# Designing a minibinder against glutamyl-tRNA amidotransferase

The target is glutamyl-tRNA amidotransferase.

Target sequence: MELITTIDSDIKEAMLARDAARLRGLRSIKAALLLAKTEEGASGTISPETELKVLQKLAKQRKESAEIYREQQRPDLEQTETEELEVIESYLPKQMDPAELEAEIKKIIESSGAASMKDMGRVMGQASKQFAGRADGKTVSETVKRLLS

Starting binder: GPSERERRELLRKMAELYAFLAKRAKDPKARARYYEGLIDALIELGEYDEAWRRTQENIRAQARDRRQ

A model of the two together, with the target as the first chain:
Amino acid sequence: MELITTIDSDIKEAMLARDAARLRGLRSIKAALLLAKTEEGASGTISPETELKVLQKLAKQRKESAEIYREQQRPDLEQTETEELEVIESYLPKQMDPAELEAEIKKIIESSGAASMKDMGRVMGQASKQFAGRADGKTVSETVKRLLS
Amino acid sequence: GPSERERRELLRKMAELYAFLAKRAKDPKARARYYEGLIDALIELGEYDEAWRRTQENIRAQARDRRQ
Repeated sequence: MELITTIDSDIKEAMLARDAARLRGLRSIKAALLLAKTEEGASGTISPETELKVLQKLAKQRKESAEIYREQQRPDLEQTETEELEVIESYLPKQMDPAELEAEIKKIIESSGAASMKDMGRVMGQASKQFAGRADGKTVSETVKRLLS
Repeated sequence: GPSERERRELLRKMAELYAFLAKRAKDPKARARYYEGLIDALIELGEYDEAWRRTQENIRAQARDRRQ
């Protein structure tokens, strides 16, 4: 079943339930999927890979906005972004938090015998396979670099 | 407080105002807020088909904003 069909059903449910935060998140998802569909051309079918990329981009944007509002001491606006983020993440594979990510990378480093930046490529290769879709690649690389330094 | 008929009439006026503002809004954030007010009023009135239509309209406007 195409993601946009599921999103439409969930939008109707959220609208009737008057679930404002959920509805805002779902509208953002559908708007982004509609745009992606237009960019795919007249046949208009979005691959599962594109669906995942759309959701990941939206989640990243919400995380970045939430951090900005936290730094500005605007918890009201931060909460709005966090609520939408939670909706978006409910359609993604479970994402690893920073503590989980660090712990799992430490396990990879220990089990592989990695000791220094010379081993960076080998550790990144294994991490990429193990964390596919559950962690941001930039965050993984930054964490590996820190732990091998 | 106001009778139920008066409350419903106020909701209709609010929906008309929010629809007018949403149509004219140039700022995407303001437009989204006006649509939220419109849709909330429609749901309170039990006008669910119209609320759904306006929700889709809001989503299409949001998609157009993302092209930028």

All structures and binding outcomes here were predicted by computer, and none was measured.

## Trial 1

The starting binder, the first reference, received E36A, Y48I, Q62N and R67K. E36 had formed a salt bridge with target R27, while Y48 and R67 lay against target L16 and L35, respectively. Q62 had hydrogen-bonded to target S28 and touched target A31.

Predicted affinity fell sharply, and the reference stayed. The variant could not be placed reliably on the target. Removing the salt-bridging carboxylate may have contributed, but no mutation was tested alone.

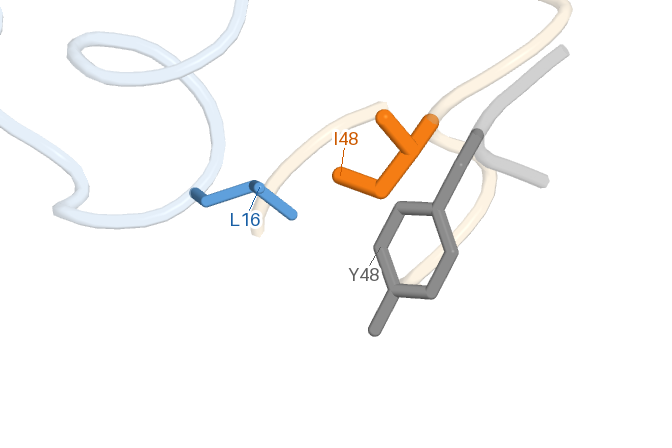
Y48I beside target L16, with the old side chain gray, the new one orange and the target blue. Only one of the repeated predictions is pictured each time, with dashes for its possible hydrogen bonds; the text follows the consensus of the predictions, so the two can differ.

## Trial 2

Y48W, N58K and Q62E altered the binder's third helix. Y48 had contacted target L16, N58 had grazed target R27, and Q62 had met target S28 and A31.

Computed binding went far down, so the mutations were dropped. No dependable binding arrangement emerged. One possible cause was repulsion between the new lysine and target R27.

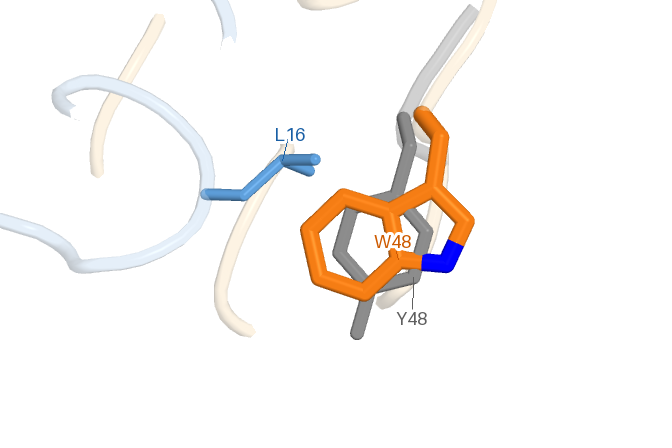
Y48W near target L16, with the variant overlaid on the reference pose.

## Trial 3

This trial combined E36D, W52Q, N58M and R66L. E36 had paired with target R27, which N58 only brushed, and W52 had covered target I11, K12 and M15. R66 had rested on target A31 and A32, near the like charge of target R62.

Predicted affinity rose greatly, making this variant the reference. D36 kept the salt bridge, M58 settled against target R27, and L66 retained both alanine contacts. Q52 only skimmed the target, while binder Q56 gained a hydrogen bond to target D8. Relief of repulsion at 66 and better packing at 58 plausibly helped, though their shares could not be separated.

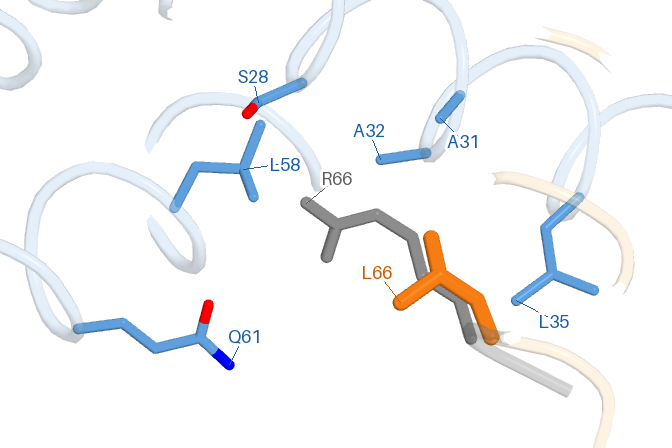
R66L among target S28, A31, A32, L35, L58 and Q61.

## Trial 4

Q52W restored tryptophan in the third helix, where glutamine had made only glancing contact with target D8, I11, K12 and M15.

Computed binding went up, and the mutation joined the reference. W52 pressed against all those residues, although Q56 lost its hydrogen bond to target D8. The broad ring probably covered the patch's nonpolar atoms better, suggesting that the previous trial had gained despite W52Q.

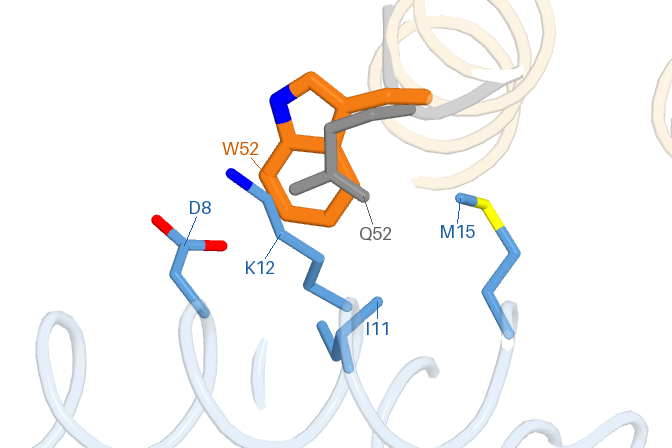
Q52W with target D8, I11, K12 and M15.

## Trial 5

I39V in the second helix accompanied A51S and W52D in the third. All three old residues had touched target M15, and W52 also reached target D8, I11 and K12.

The set was predicted to destabilize the complex severely and was discarded. V39 still met target M15, but S51 scarcely reached it, and D52 contacted only target K12. The likely cost was lost hydrophobic cover around the methionine, perhaps compounded by an acid near target D8.

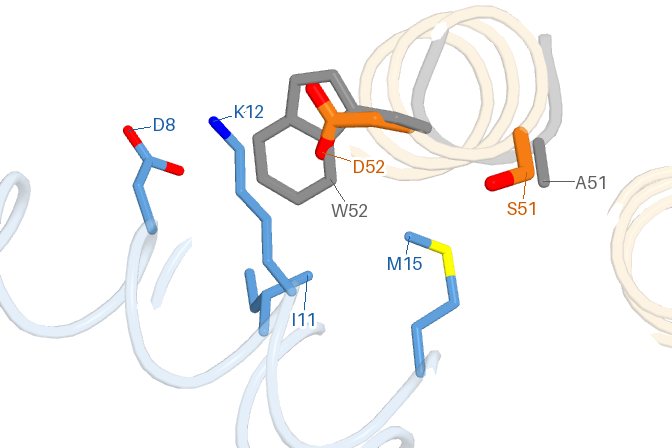
W52D and A51S with target D8, I11, K12 and M15.

## Trial 6

Next came I39Q, Q56M, I59A and L66P. I39 had touched target M15, and Q56 had hydrogen-bonded to target K30. I59 had nestled among target R27, K30 and A31, with L66 against target A31 and A32.

Predicted affinity fell steeply, leaving the reference unchanged. Without a trustworthy model of the complex, the cause remained uncertain. Alanine removes much of isoleucine's packing surface and proline disrupts helices, so either could have mattered.

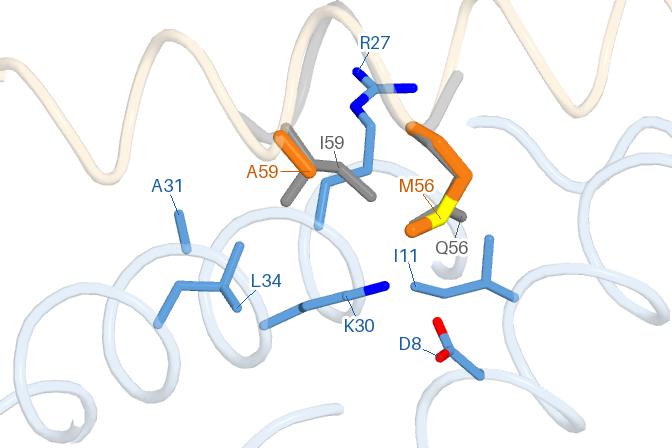
I59A and Q56M overlaid on the reference pose, near target D8, I11, R27, K30, A31 and L34.

## Trial 7

Q56V, M58F and R60A all lay in the third helix. Q56 had hydrogen-bonded to target K30, M58 had leaned on target R27, and R60 had grazed target L34.

Computed binding went down, and the reference was kept. F58 still contacted target R27, but V56 and A60 had no lasting partners. Binder A51 also lost target M15, and Q62 lost target S28 and A31, suggesting that the helix sat differently.

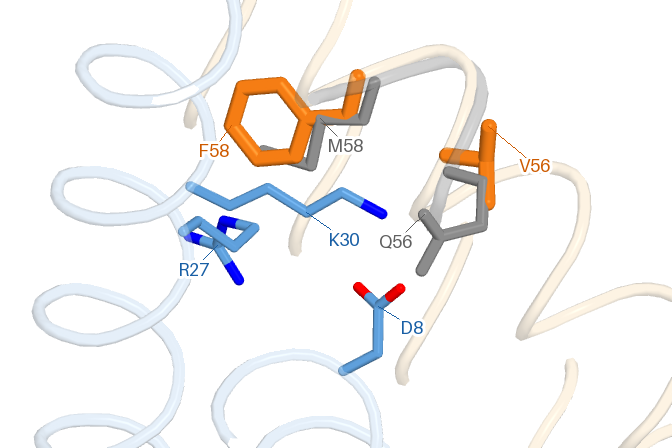
M58F and Q56V with target D8, R27 and K30.

## Trial 8

The mutations were I43V, Q62Y, L66I and R67E. I43, in the second helix, had touched target M15 and R18. Q62 had met target S28 and A31, L66 target A31 and A32, and R67 target L35.

A large fall in predicted affinity ruled out the set. The binder's position was too uncertain for contacts to explain why. Tyrosine may have been too bulky, and valine and isoleucine favor helices less than leucine does.

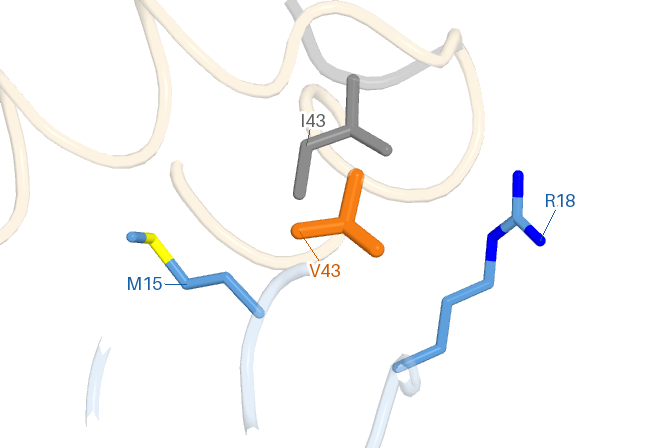
I43V beside target M15 and R18.

## Trial 9

Q56F alone replaced the glutamine that had hydrogen-bonded to target K30.

It was predicted to destabilize the complex strongly and was not kept. F56 lay against target K30 without the hydrogen bond. Elsewhere, binder E44 gained packing against target R18, but W52 lost its contact with target M15. The ring probably both removed a useful polar interaction and disturbed the tryptophan one helical turn away.

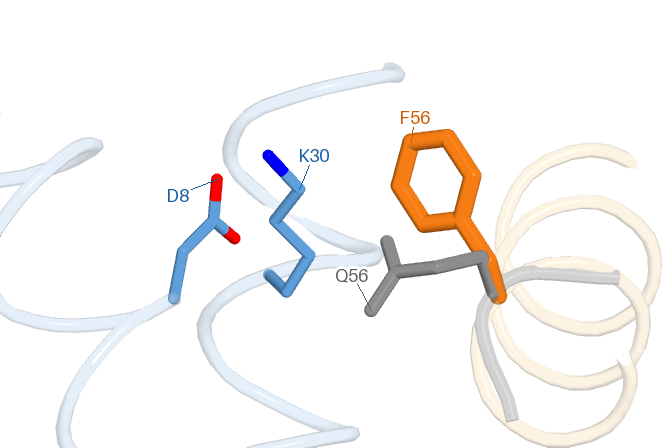
Q56F with target D8 and K30.

## Trial 10

D40E in the second helix came with Y48K and Q62M in the third. D40 had only brushed target R18, Y48 had rested on target L16, and Q62 had hydrogen-bonded to target S28 while touching target A31.

Predicted affinity rose, and this variant became the reference. E40 lay along target R18 and formed a salt bridge with it, while I43 lost that contact. K48 still touched target L16, and M62 met target R27 and A31. Glutamate's longer reach and methionine's flexible nonpolar chain were both plausible contributors, but neither was isolated.

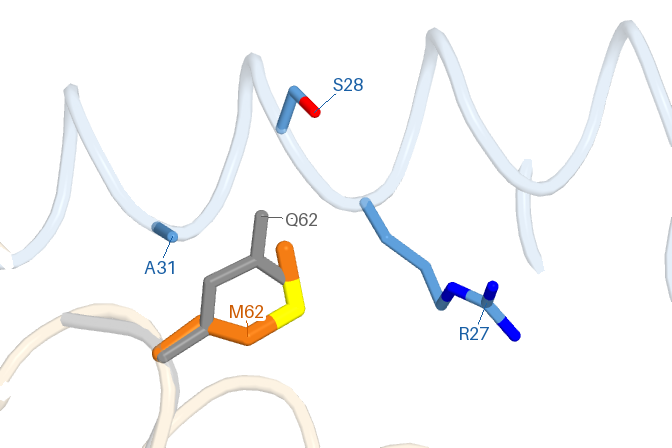
Q62M with target R27, S28 and A31.

## Trial 11

T55G removed a third-helix side chain that had lightly touched target I11, M15 and R27.

Computed binding was essentially unchanged, and the reference kept threonine. G55 only grazed target R27, and D36 lost its salt bridge to that residue. Apparently neither the threonine's contacts nor that bridge was essential here.

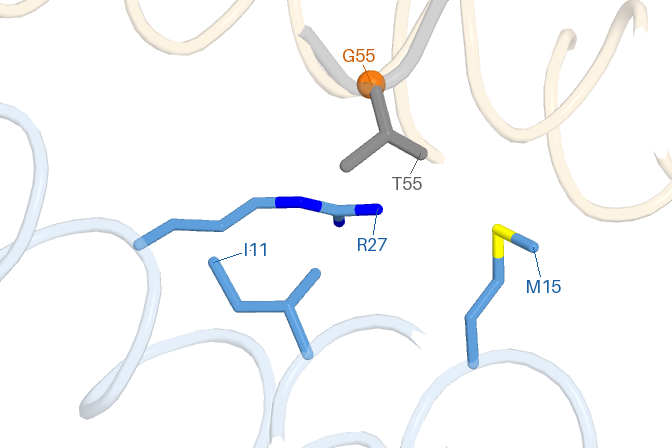
T55G with target I11, M15 and R27.

## Trial 12

W52F put a smaller aromatic ring where tryptophan had covered target D8, I11, K12 and M15.

Predicted affinity held about level, so W52 stayed. F52 retained target I11, K12 and M15, while Q56 gained a hydrogen bond to target D8. Phenylalanine seemed sufficient for the nonpolar patch, with the new bond perhaps offsetting its smaller area.

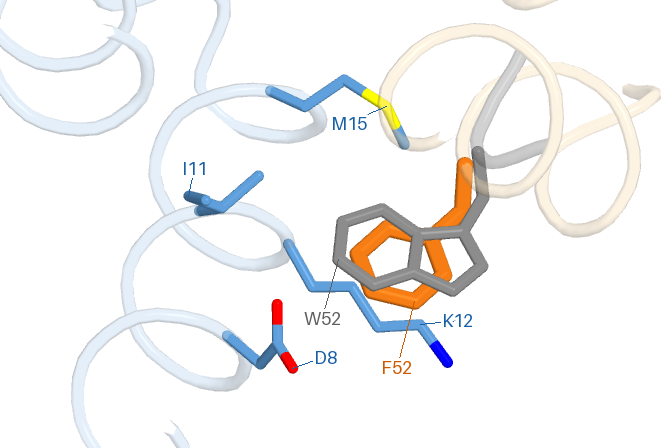
W52F with target D8, I11, K12 and M15.

## Trial 13

W52R placed a long, positively charged side chain at the same position, where tryptophan had faced target D8, I11, K12 and M15.

Computed binding went down sharply, and the reference stood. No reliable complex was predicted. Arginine probably could not replace the ring's hydrophobic surface, and target K12 may have repelled it.

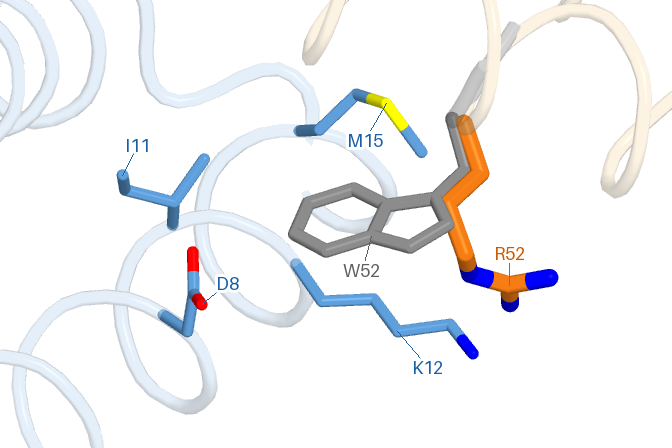
W52R overlaid on the reference pose, with target D8, I11, K12 and M15.

## Trial 14

I59K, L66H and R67K changed the latter part of the third helix. I59 had contacted target R27, K30 and A31, L66 target A31 and A32, and R67 target L35.

Predicted affinity fell far below that of the reference, which was retained. The binding geometry was unresolved. Lysine at 59 would bring positive charge between target R27 and K30, a plausible penalty, although the other mutations may also have contributed.

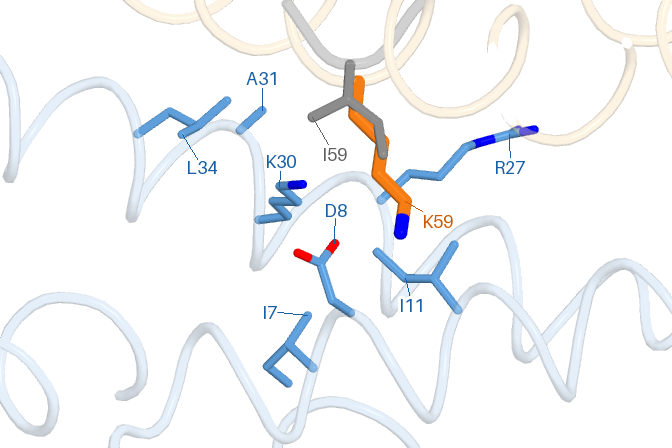
I59K overlaid on the reference pose, with target residues including R27, K30 and A31.

## Trial 15

This variant carried E44L, M62F and A63R. E44, in the second helix, had formed a salt bridge with target R18. M62 had touched target R27 and A31, and A63 had sat against target A31 and L34.

Together they were predicted to destabilize the complex greatly, and none was kept. The binder found no convincing placement. Leucine cannot form the salt bridge, and larger residues at 62 and 63 may have crowded the target helix.

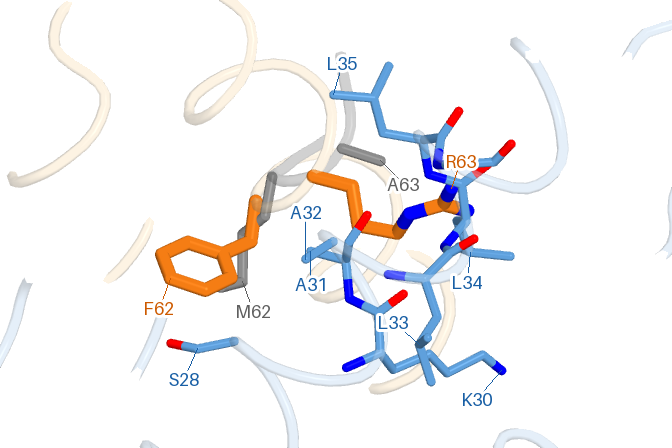
M62F and A63R overlaid on the reference pose, with target residues including S28, A31, L34 and L35.

## Trial 16

W52L, I59D and A63E ran along one face of the third helix. W52 had covered target D8, I11, K12 and M15, I59 had met target R27, K30 and A31, and A63 had touched target A31 and L34.

Computed binding went down by a wide margin, so the reference remained. New contacts could not be assigned with confidence. Burying two carboxylates at formerly nonpolar contacts was probably costly, even with positive target residues nearby.

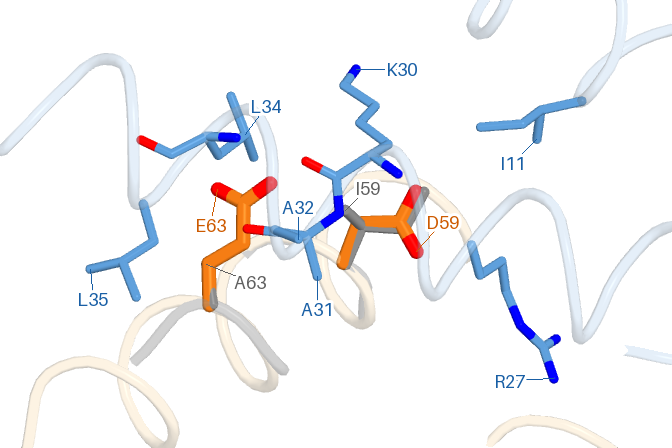
I59D and A63E overlaid on the reference pose, with target residues including R27, K30, A31 and L34.

## The final design

The best design came from trial 10 and differed from the start by E36D, D40E, Y48K, N58M, Q62M and R66L. Its predicted affinity was far higher than the starting binder's, and its interface was modelled with confidence.

Final binder: GPSERERRELLRKMAELYAFLAKRAKDPKARARYYDGLIEALIELGEKDEAWRRTQEMIRAMARDLRQ

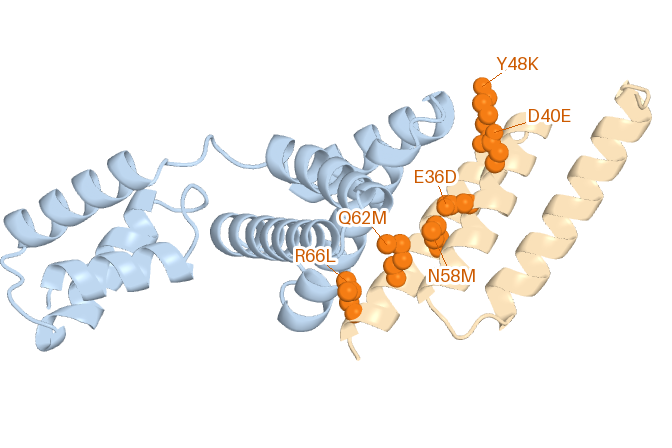
The final complex, with the target pale blue, the binder pale orange and side chains that differ from the start as orange spheres.

## What this target wants

The predictions favored nonpolar cover around target M15, supplied by binder I39, I43, A51 and an aromatic residue at 52, either tryptophan or phenylalanine. They also favored glutamine at 56, hydrogen-bonded to target K30. Single mutations made the evidence clearest for positions 52 and 56.

Along target R27 to L35, the favored binder presented nonpolar M58, I59, M62 and L66, a small A63, and R67 against target L35. Its acids met the target's arginines: E40 and E44 paired with target R18, and D36, apparently less critically, with target R27. These preferences rested mostly on combined mutations.

The predictions argued against glutamine or arginine at 52 and phenylalanine at 56. More tentatively, they favored avoiding charge at 59, bulky or charged residues at 63, aromatic rings at 62, and proline or positive charge at 66.